The target is a gp53-like domain-containing protein from Clostridium baratii, or possibly one domain of it.

Target sequence: MATKNAVYKVDNGDGSFDELMLKTVEDMIEGQKQKLFYGQGYRFFPGGLLLQWGYVNNLKSSTLNQVNLPIKLKDYNYVVLITPYGGPNKDSIIKATYQSESGFKIQSYAEGTNAYWLAISFV

The site is a largely nonpolar face of strands, including target Phe45, Leu81, Tyr116, Leu118 and Phe122, bordered by a helical stretch carrying Leu36 and Phe37. A 66-residue minibinder lays two helices across it.

Starting binder: SREERQELLPRIIEYLEEILELLREGHEKDLSEEEREEVAEKILEAFDEIEELALEAERREAEARH

Co-folded model of the target and the binder:
Amino acid sequence: MATKNAVYKVDNGDGSFDELMLKTVEDMIEGQKQKLFYGQGYRFFPGGLLLQWGYVNNLKSSTLNQVNLPIKLKDYNYVVLITPYGGPNKDSIIKATYQSESGFKIQSYAEGTNAYWLAISFV
Amino acid sequence: SREERQELLPRIIEYLEEILELLREGHEKDLSEEEREEVAEKILEAFDEIEELALEAERREAEARH
Repeated sequence: MATKNAVYKVDNGDGSFDELMLKTVEDMIEGQKQKLFYGQGYRFFPGGLLLQWGYVNNLKSSTLNQVNLPIKLKDYNYVVLITPYGGPNKDSIIKATYQSESGFKIQSYAEGTNAYWLAISFV
Repeated sequence: SREERQELLPRIIEYLEEILELLREGHEKDLSEEEREEVAEKILEAFDEIEELALEAERREAEARH
């Protein structure tokens, strides 16, 4: 089960099936990696543990910036971790606040800051 | 149990902080495709560690009920 790039195999009677399976596995792995960096996602773990994440860009300093969770939760009792990335000032401060079942808000002290966020909960 | 979750959460948060830093690294403009894939694999490994912690917590809860 080592993670290795699949080598393209010769197309014989079973070749098309094998090729499709390899491409499907590669596409699934690539989709997981793309979800990690440039969007939002979630993953359920044993025991009802749920991790959700996302990337937001161009945070406004003049208003609170809404983040909607991919999976709506039963209450506001979850933990949010956030980190700024980029923006016009590397010393920019961001804060997560106003948690609800559907999401939370990000306060950004600088205009144009980007952020990654993670939300961890038990469902 | 609530006690098991309270002990589990700080350990999970350590991995989440690592994942956040890895996400920032993978977003860097100068990373090669290979370097970005390596970062993604480290994130997926951290997910596996979180899964192991969650399984351990379930085992402890089952034992406490007996």

Nothing here has been measured: every structure and outcome is a computed prediction. Each candidate adds mutations to the template, the best binder so far, which at first is the starting design.

## Candidate 1: positions 39 and 48

Does the V39F/D48H variant retain, exceed or fall short of the template's predicted binding?

It falls short. Binder Val39 packs against target Phe37, whereas the bulkier phenylalanine only grazes it. Replacing binder Asp48 with histidine removes a salt bridge to target Arg43. Either loss could be responsible.

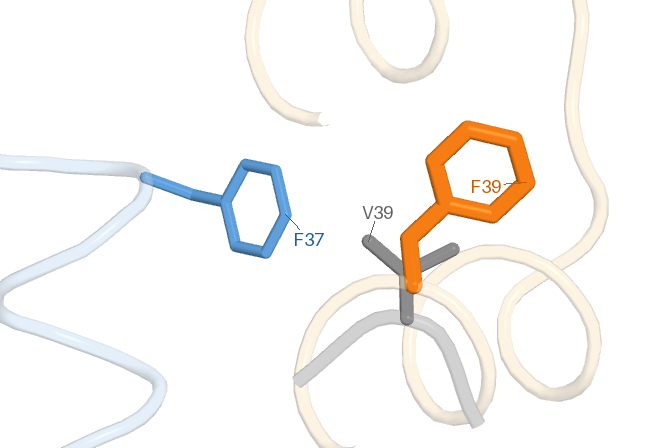
V39F beside target Phe37, with the old side chain gray, the new one orange and target residues blue. These views use one predicted model apiece and draw its polar contacts as dashes; some don't hold up in repeat predictions, and the text doesn't count them.

## Candidate 2: positions 16, 26 and 43

Is predicted binding diminished in the L16W/G26Y/I43L variant?

Yes, it is diminished. Binder Trp16 trades target Leu51 and Ile120 for Tyr116, Trp117 and a hydrogen bond to Thr83, while binder Leu20 loses target Leu81 and Ile82. The large ring may crowd its neighbour. On the binder's other mutated sites, Tyr26 gains packing against target Phe37, but Leu43 gives up target Leu36.

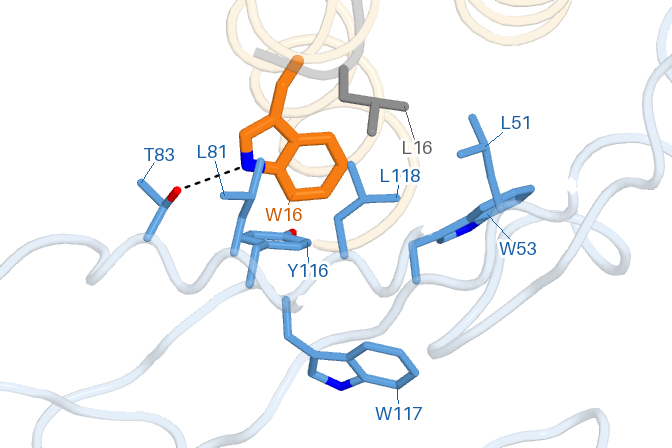
L16W with target Leu51, Leu81, Thr83, Tyr116, Trp117 and Leu118.

## Candidate 3: positions 20 and 55

Is the L20M/L55T variant predicted to improve on the template?

No, it is a large step backward. Binder Met20 reaches the same target residues as leucine, Thr55 scarcely meets target Pro46, and several contacts along the binder's first helix slip. Flexible methionine may brace that helix less well, and threonine is a poor helix former, but the contacts hardly explain so large a drop.

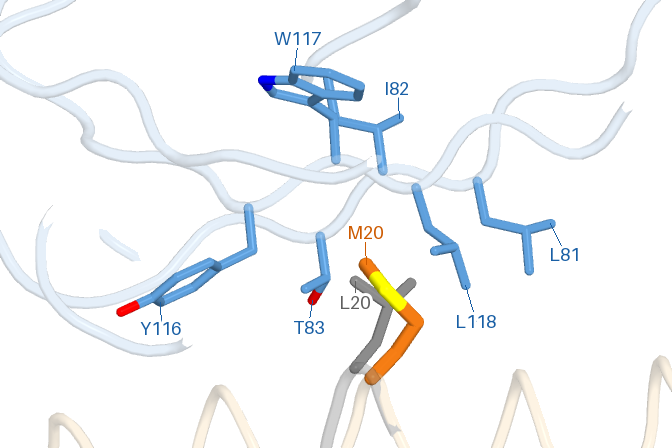
L20M with target Leu81, Ile82, Thr83, Tyr116, Trp117 and Leu118.

## Candidate 4: positions 8, 9 and 37

Would the L8I/L9A/E37D variant be expected to outcompete the template?

No, it would plausibly lose by a wide margin. Binder Ile8 and Ala9 make no lasting contact. Binder Arg5 also leaves target Phe122, and binder Ile12 leaves target Leu49 and Ile120, suggesting that this end of the helix loosens. Binder Asp37 avoids the glutamate's close approach to the like-charged target Glu30, with no evident rescue.

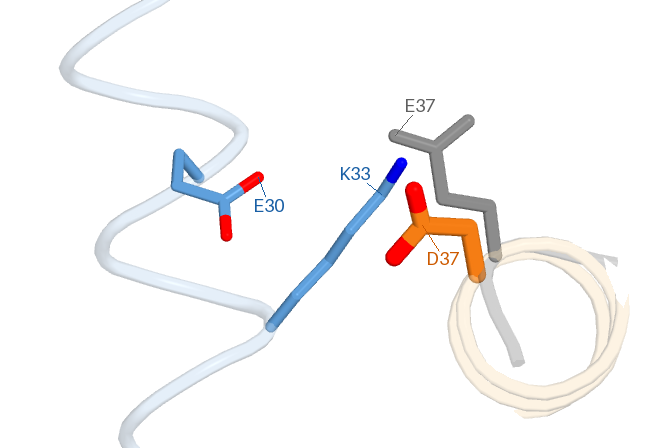
E37D with target Glu30 and Lys33.

## Candidate 5: positions 8 and 58

Does L8Y/E58L undermine the template's predicted binding?

Yes, it undermines it. Binder Tyr8, like isoleucine before it, fails to keep leucine's contact with target Phe122, so shape may matter more than bulk here. Binder Leu58 still rests on target Pro46 and Gly47 but cannot make glutamate's hydrogen bond to the Gly47 backbone.

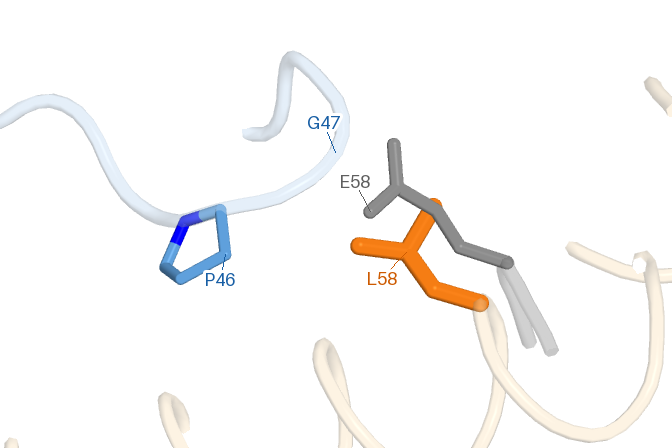
E58L with target Pro46 and Gly47.

## Candidate 6: positions 33 and 47

Is the predicted effect of E33K/F47L on affinity enhancing, neutral or detrimental?

Strongly detrimental. Binder Phe47 nestles among target Leu36, Arg43, Phe45, Leu51 and Trp53, and the smaller leucine only brushes part of that pocket. This seems the likelier cause, since E33K removes a like-charge pairing with target Glu30.

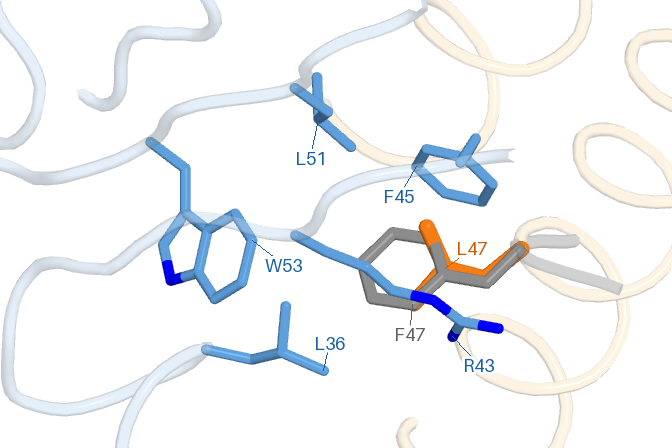
F47L with target Leu36, Arg43, Phe45, Leu51 and Trp53.

## Candidate 7: positions 23, 27 and 66

Does the L23K/H27S/H66Q variant retain, exceed or fall short of the template's predicted binding?

It exceeds it and becomes the template. Binder Lys23 gives up leucine's packing on target Leu36 and Phe37 but hydrogen-bonds to the Leu36 backbone and still lies against Tyr116. Lysine may suit this spot by pairing a nonpolar stem with a donor tip. Binder Ser27 drops histidine's contacts with target Tyr38 and Tyr55 while keeping Tyr85 and the hydrogen bond to Tyr116. Binder position 66 stays out of contact. The gain cannot be assigned to any one mutation.

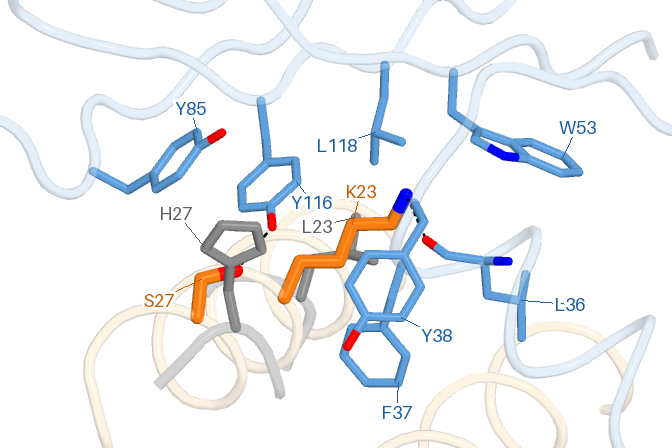
H27S and L23K with target Leu36, Phe37, Tyr38, Tyr85 and Tyr116.

## Candidate 8: positions 3 and 16

Is predicted binding diminished in the E3Q/L16S variant?

No, it is enhanced, and both mutations enter the template. Binder position 3 has no stable contact either way. Binder Ser16 keeps target Leu118 and sheds Leu51, Leu81 and Ile120, while binder Leu9 settles onto target Val79. A small residue at 16 may let the helix seat better, which would also fit the tryptophan result, though neither was tried alone.

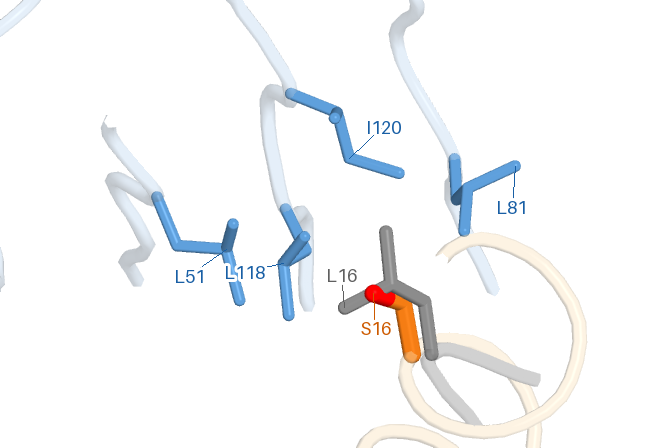
L16S with target Leu51, Leu81, Leu118 and Ile120.

## Candidate 9: positions 9 and 47

Is the L9F/F47L variant predicted to improve on the template?

No, it is a step backward. Binder Phe9 extends from target Val79 to Ile120 and Phe122, although binder Leu8 loses Phe122. Binder Leu47 again only skims its pocket. A second setback with a different partner mutation strengthens the case for phenylalanine at 47.

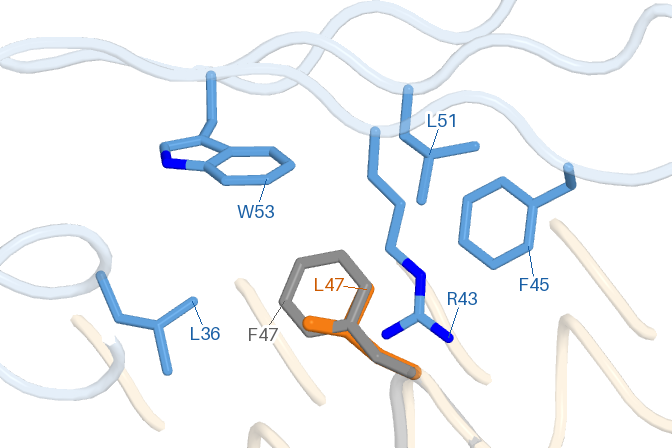
F47L with target Leu36, Arg43, Phe45, Leu51 and Trp53.

## Candidate 10: positions 28 and 44

Would the E28K/L44A variant be expected to outcompete the template?

Plausibly not; they look evenly matched, and the template stands. Binder position 28 grazes target Tyr85 with either charge. Binder Ala44 loses leucine's packing on target Gln32, Lys33 and Leu36. That packing may be dispensable, or offset by binder Ser27's new contacts with target Tyr38.

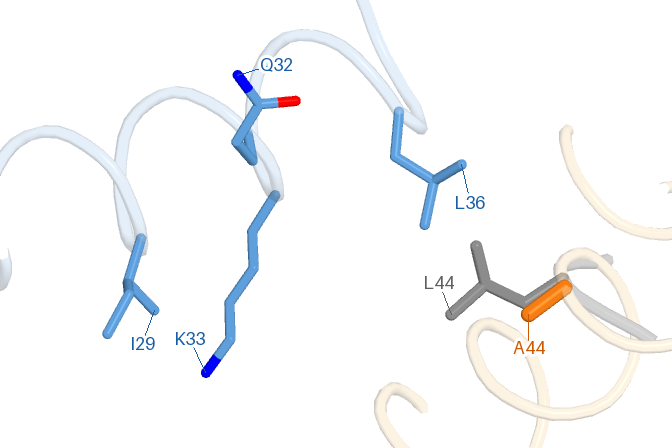
L44A with target Gln32, Lys33 and Leu36.

## Candidate 11: positions 13, 23 and 36

Does I13S/K23N/R36K undermine the template's predicted binding?

Yes, it undermines it. Binder Ser13 loses isoleucine's packing on target Val79 and Leu81. Binder Asn23 keeps the backbone hydrogen bond to target Leu36 but not the contact with Trp53 that lysine makes in this template. Binder position 36 is marginal before and after, so lost nonpolar contact at 13 or 23 is the likelier explanation.

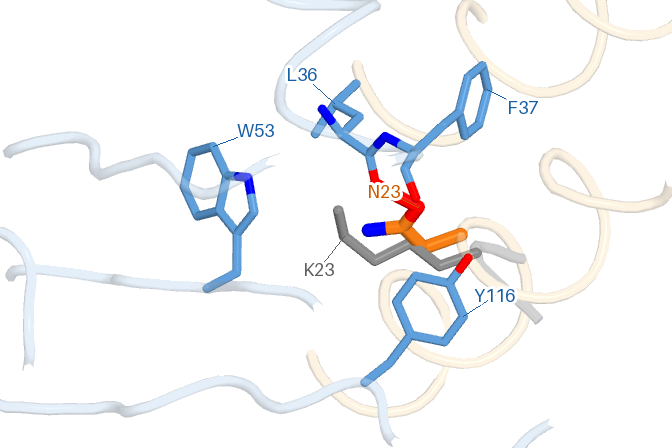
K23N with target Leu36, Phe37, Trp53 and Tyr116.

## Candidate 12: positions 8 and 19

Is the predicted effect of L8S/I19R on affinity enhancing, neutral or detrimental?

Strongly detrimental. Binder Ser8 loses target Phe122, as the other replacements for leucine do. Binder Arg19 lies against target Trp53, whereas isoleucine meets Leu118. Bringing a charge into these nonpolar surroundings is probably costly too.

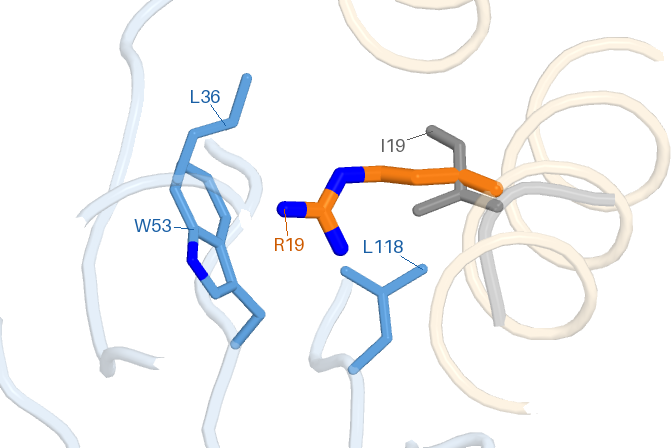
I19R with target Leu36, Trp53 and Leu118.

## Candidate 13: positions 12, 24 and 58

Does the I12F/R24F/E58Y variant retain, exceed or fall short of the template's predicted binding?

It falls far short. In the template, binder Ile12 fits against target Leu49 and Ile120, while binder Arg24 and Glu58 hydrogen-bond to the backbones of target Pro84 and Gly47, respectively. With aromatic rings at all three, the binder cannot be placed reliably, so no new contacts are available to identify a cause.

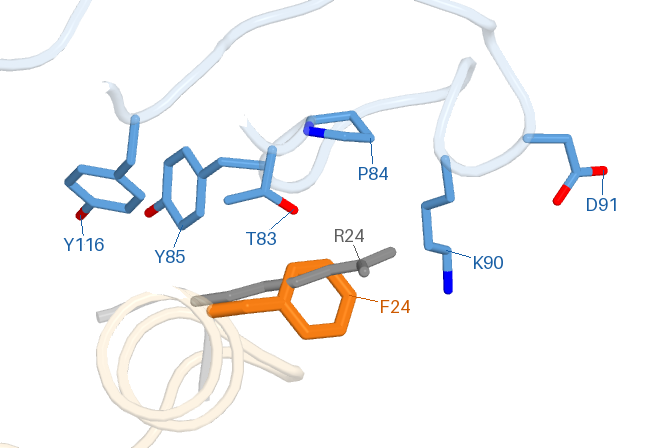
R24F with target Thr83, Pro84, Tyr85 and Tyr116.

## Candidate 14: positions 24 and 37

Is predicted binding diminished in the R24K/E37K variant?

No, it is enhanced, and this becomes the template. Binder Lys24 exchanges arginine's hydrogen bond to target Pro84 for one to Thr83, and packs against Thr83 and Tyr116 as well as Tyr85. Binder Lys37 gives up a salt bridge to target Lys33 but ends the like-charge pairing with Glu30. Better fit, relieved repulsion or both could account for the gain.

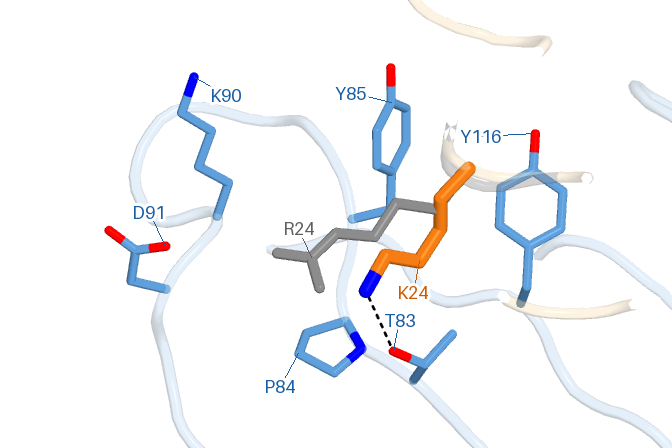
R24K with target Thr83, Pro84, Tyr85 and Tyr116.

## Candidate 15: positions 55 and 58

Is the L55A/E58Q variant predicted to improve on the template?

No, they are roughly equal, and the template is kept. Binder Ala55 still meets target Pro46, and binder Gln58 keeps Pro46 and Gly47 without the backbone hydrogen bond. Neither that bond nor leucine's bulk looks essential, which shifts suspicion toward L8Y in candidate 5 and, less firmly, L20M in candidate 3.

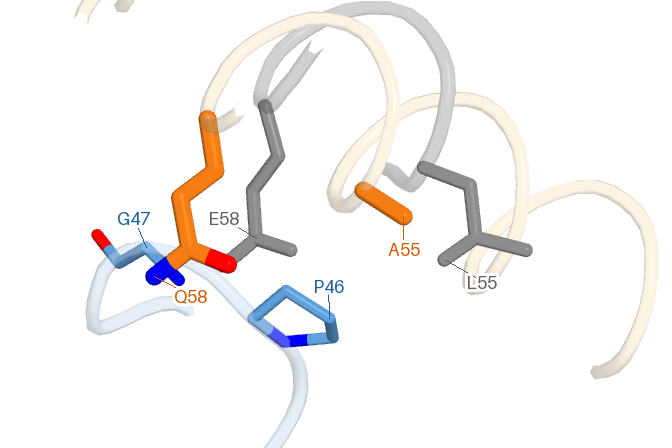
E58Q and L55A with target Pro46 and Gly47.

## Candidate 16: positions 17 and 40

Would the E17N/A40E variant be expected to outcompete the template?

Plausibly not; they look evenly matched, so neither mutation is kept. Binder position 17 only brushes target Leu81 either way. Binder Glu40 preserves alanine's contact with target Phe37 and adds a hydrogen bond to Tyr38, but binder Lys24 and Val39 lose packing. The gains and losses may cancel.

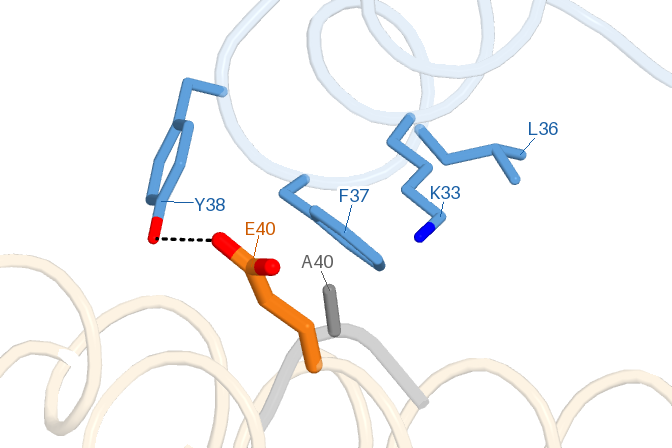
A40E with target Lys33, Leu36, Phe37 and Tyr38.

## What the target wants

The best design is candidate 14, carrying E3Q, L16S, L23K, R24K, H27S, E37K and H66Q. Its interface is modelled with confidence, and it is predicted to bind far better than the starting design.

Final binder: SRQERQELLPRIIEYSEEILELKKEGSEKDLSEEERKEVAEKILEAFDEIEELALEAERREAEARQ

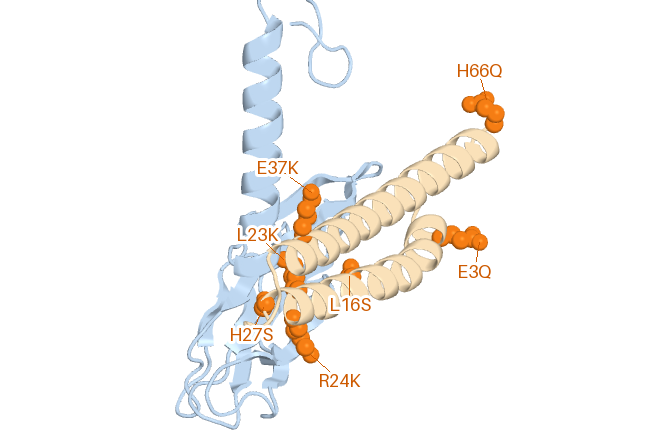
The final complex, with the target pale blue, the binder pale orange and side chains that differ from the start as orange spheres.

Because mutations come in groups, each preference is an inference. The predictions favor keeping binder Phe47 in the pocket of target Leu36, Phe45, Leu51 and Trp53, and binder Leu8 against target Phe122. They also favor aliphatic residues at binder positions 12, 13, 19 and 20 along the target's strands, and at 39 and 43 beside target Phe37.

Elsewhere the predictions favor small or polar binder residues: serine at 16, lysines at 23 and 24 that both pack and donate hydrogen bonds, and serine at 27 bonding to target Tyr116. Lysine at 37 avoids an acid near target Glu30. Binder positions 17, 28, 40, 44, 55 and 58 tolerate at least some substitutions.

The predictions argue against shrinking binder position 47, replacing Leu8, putting a charge at 19, or adding aromatic bulk at the interface, since every candidate that introduces a new phenylalanine, tyrosine or tryptophan fares worse than its template.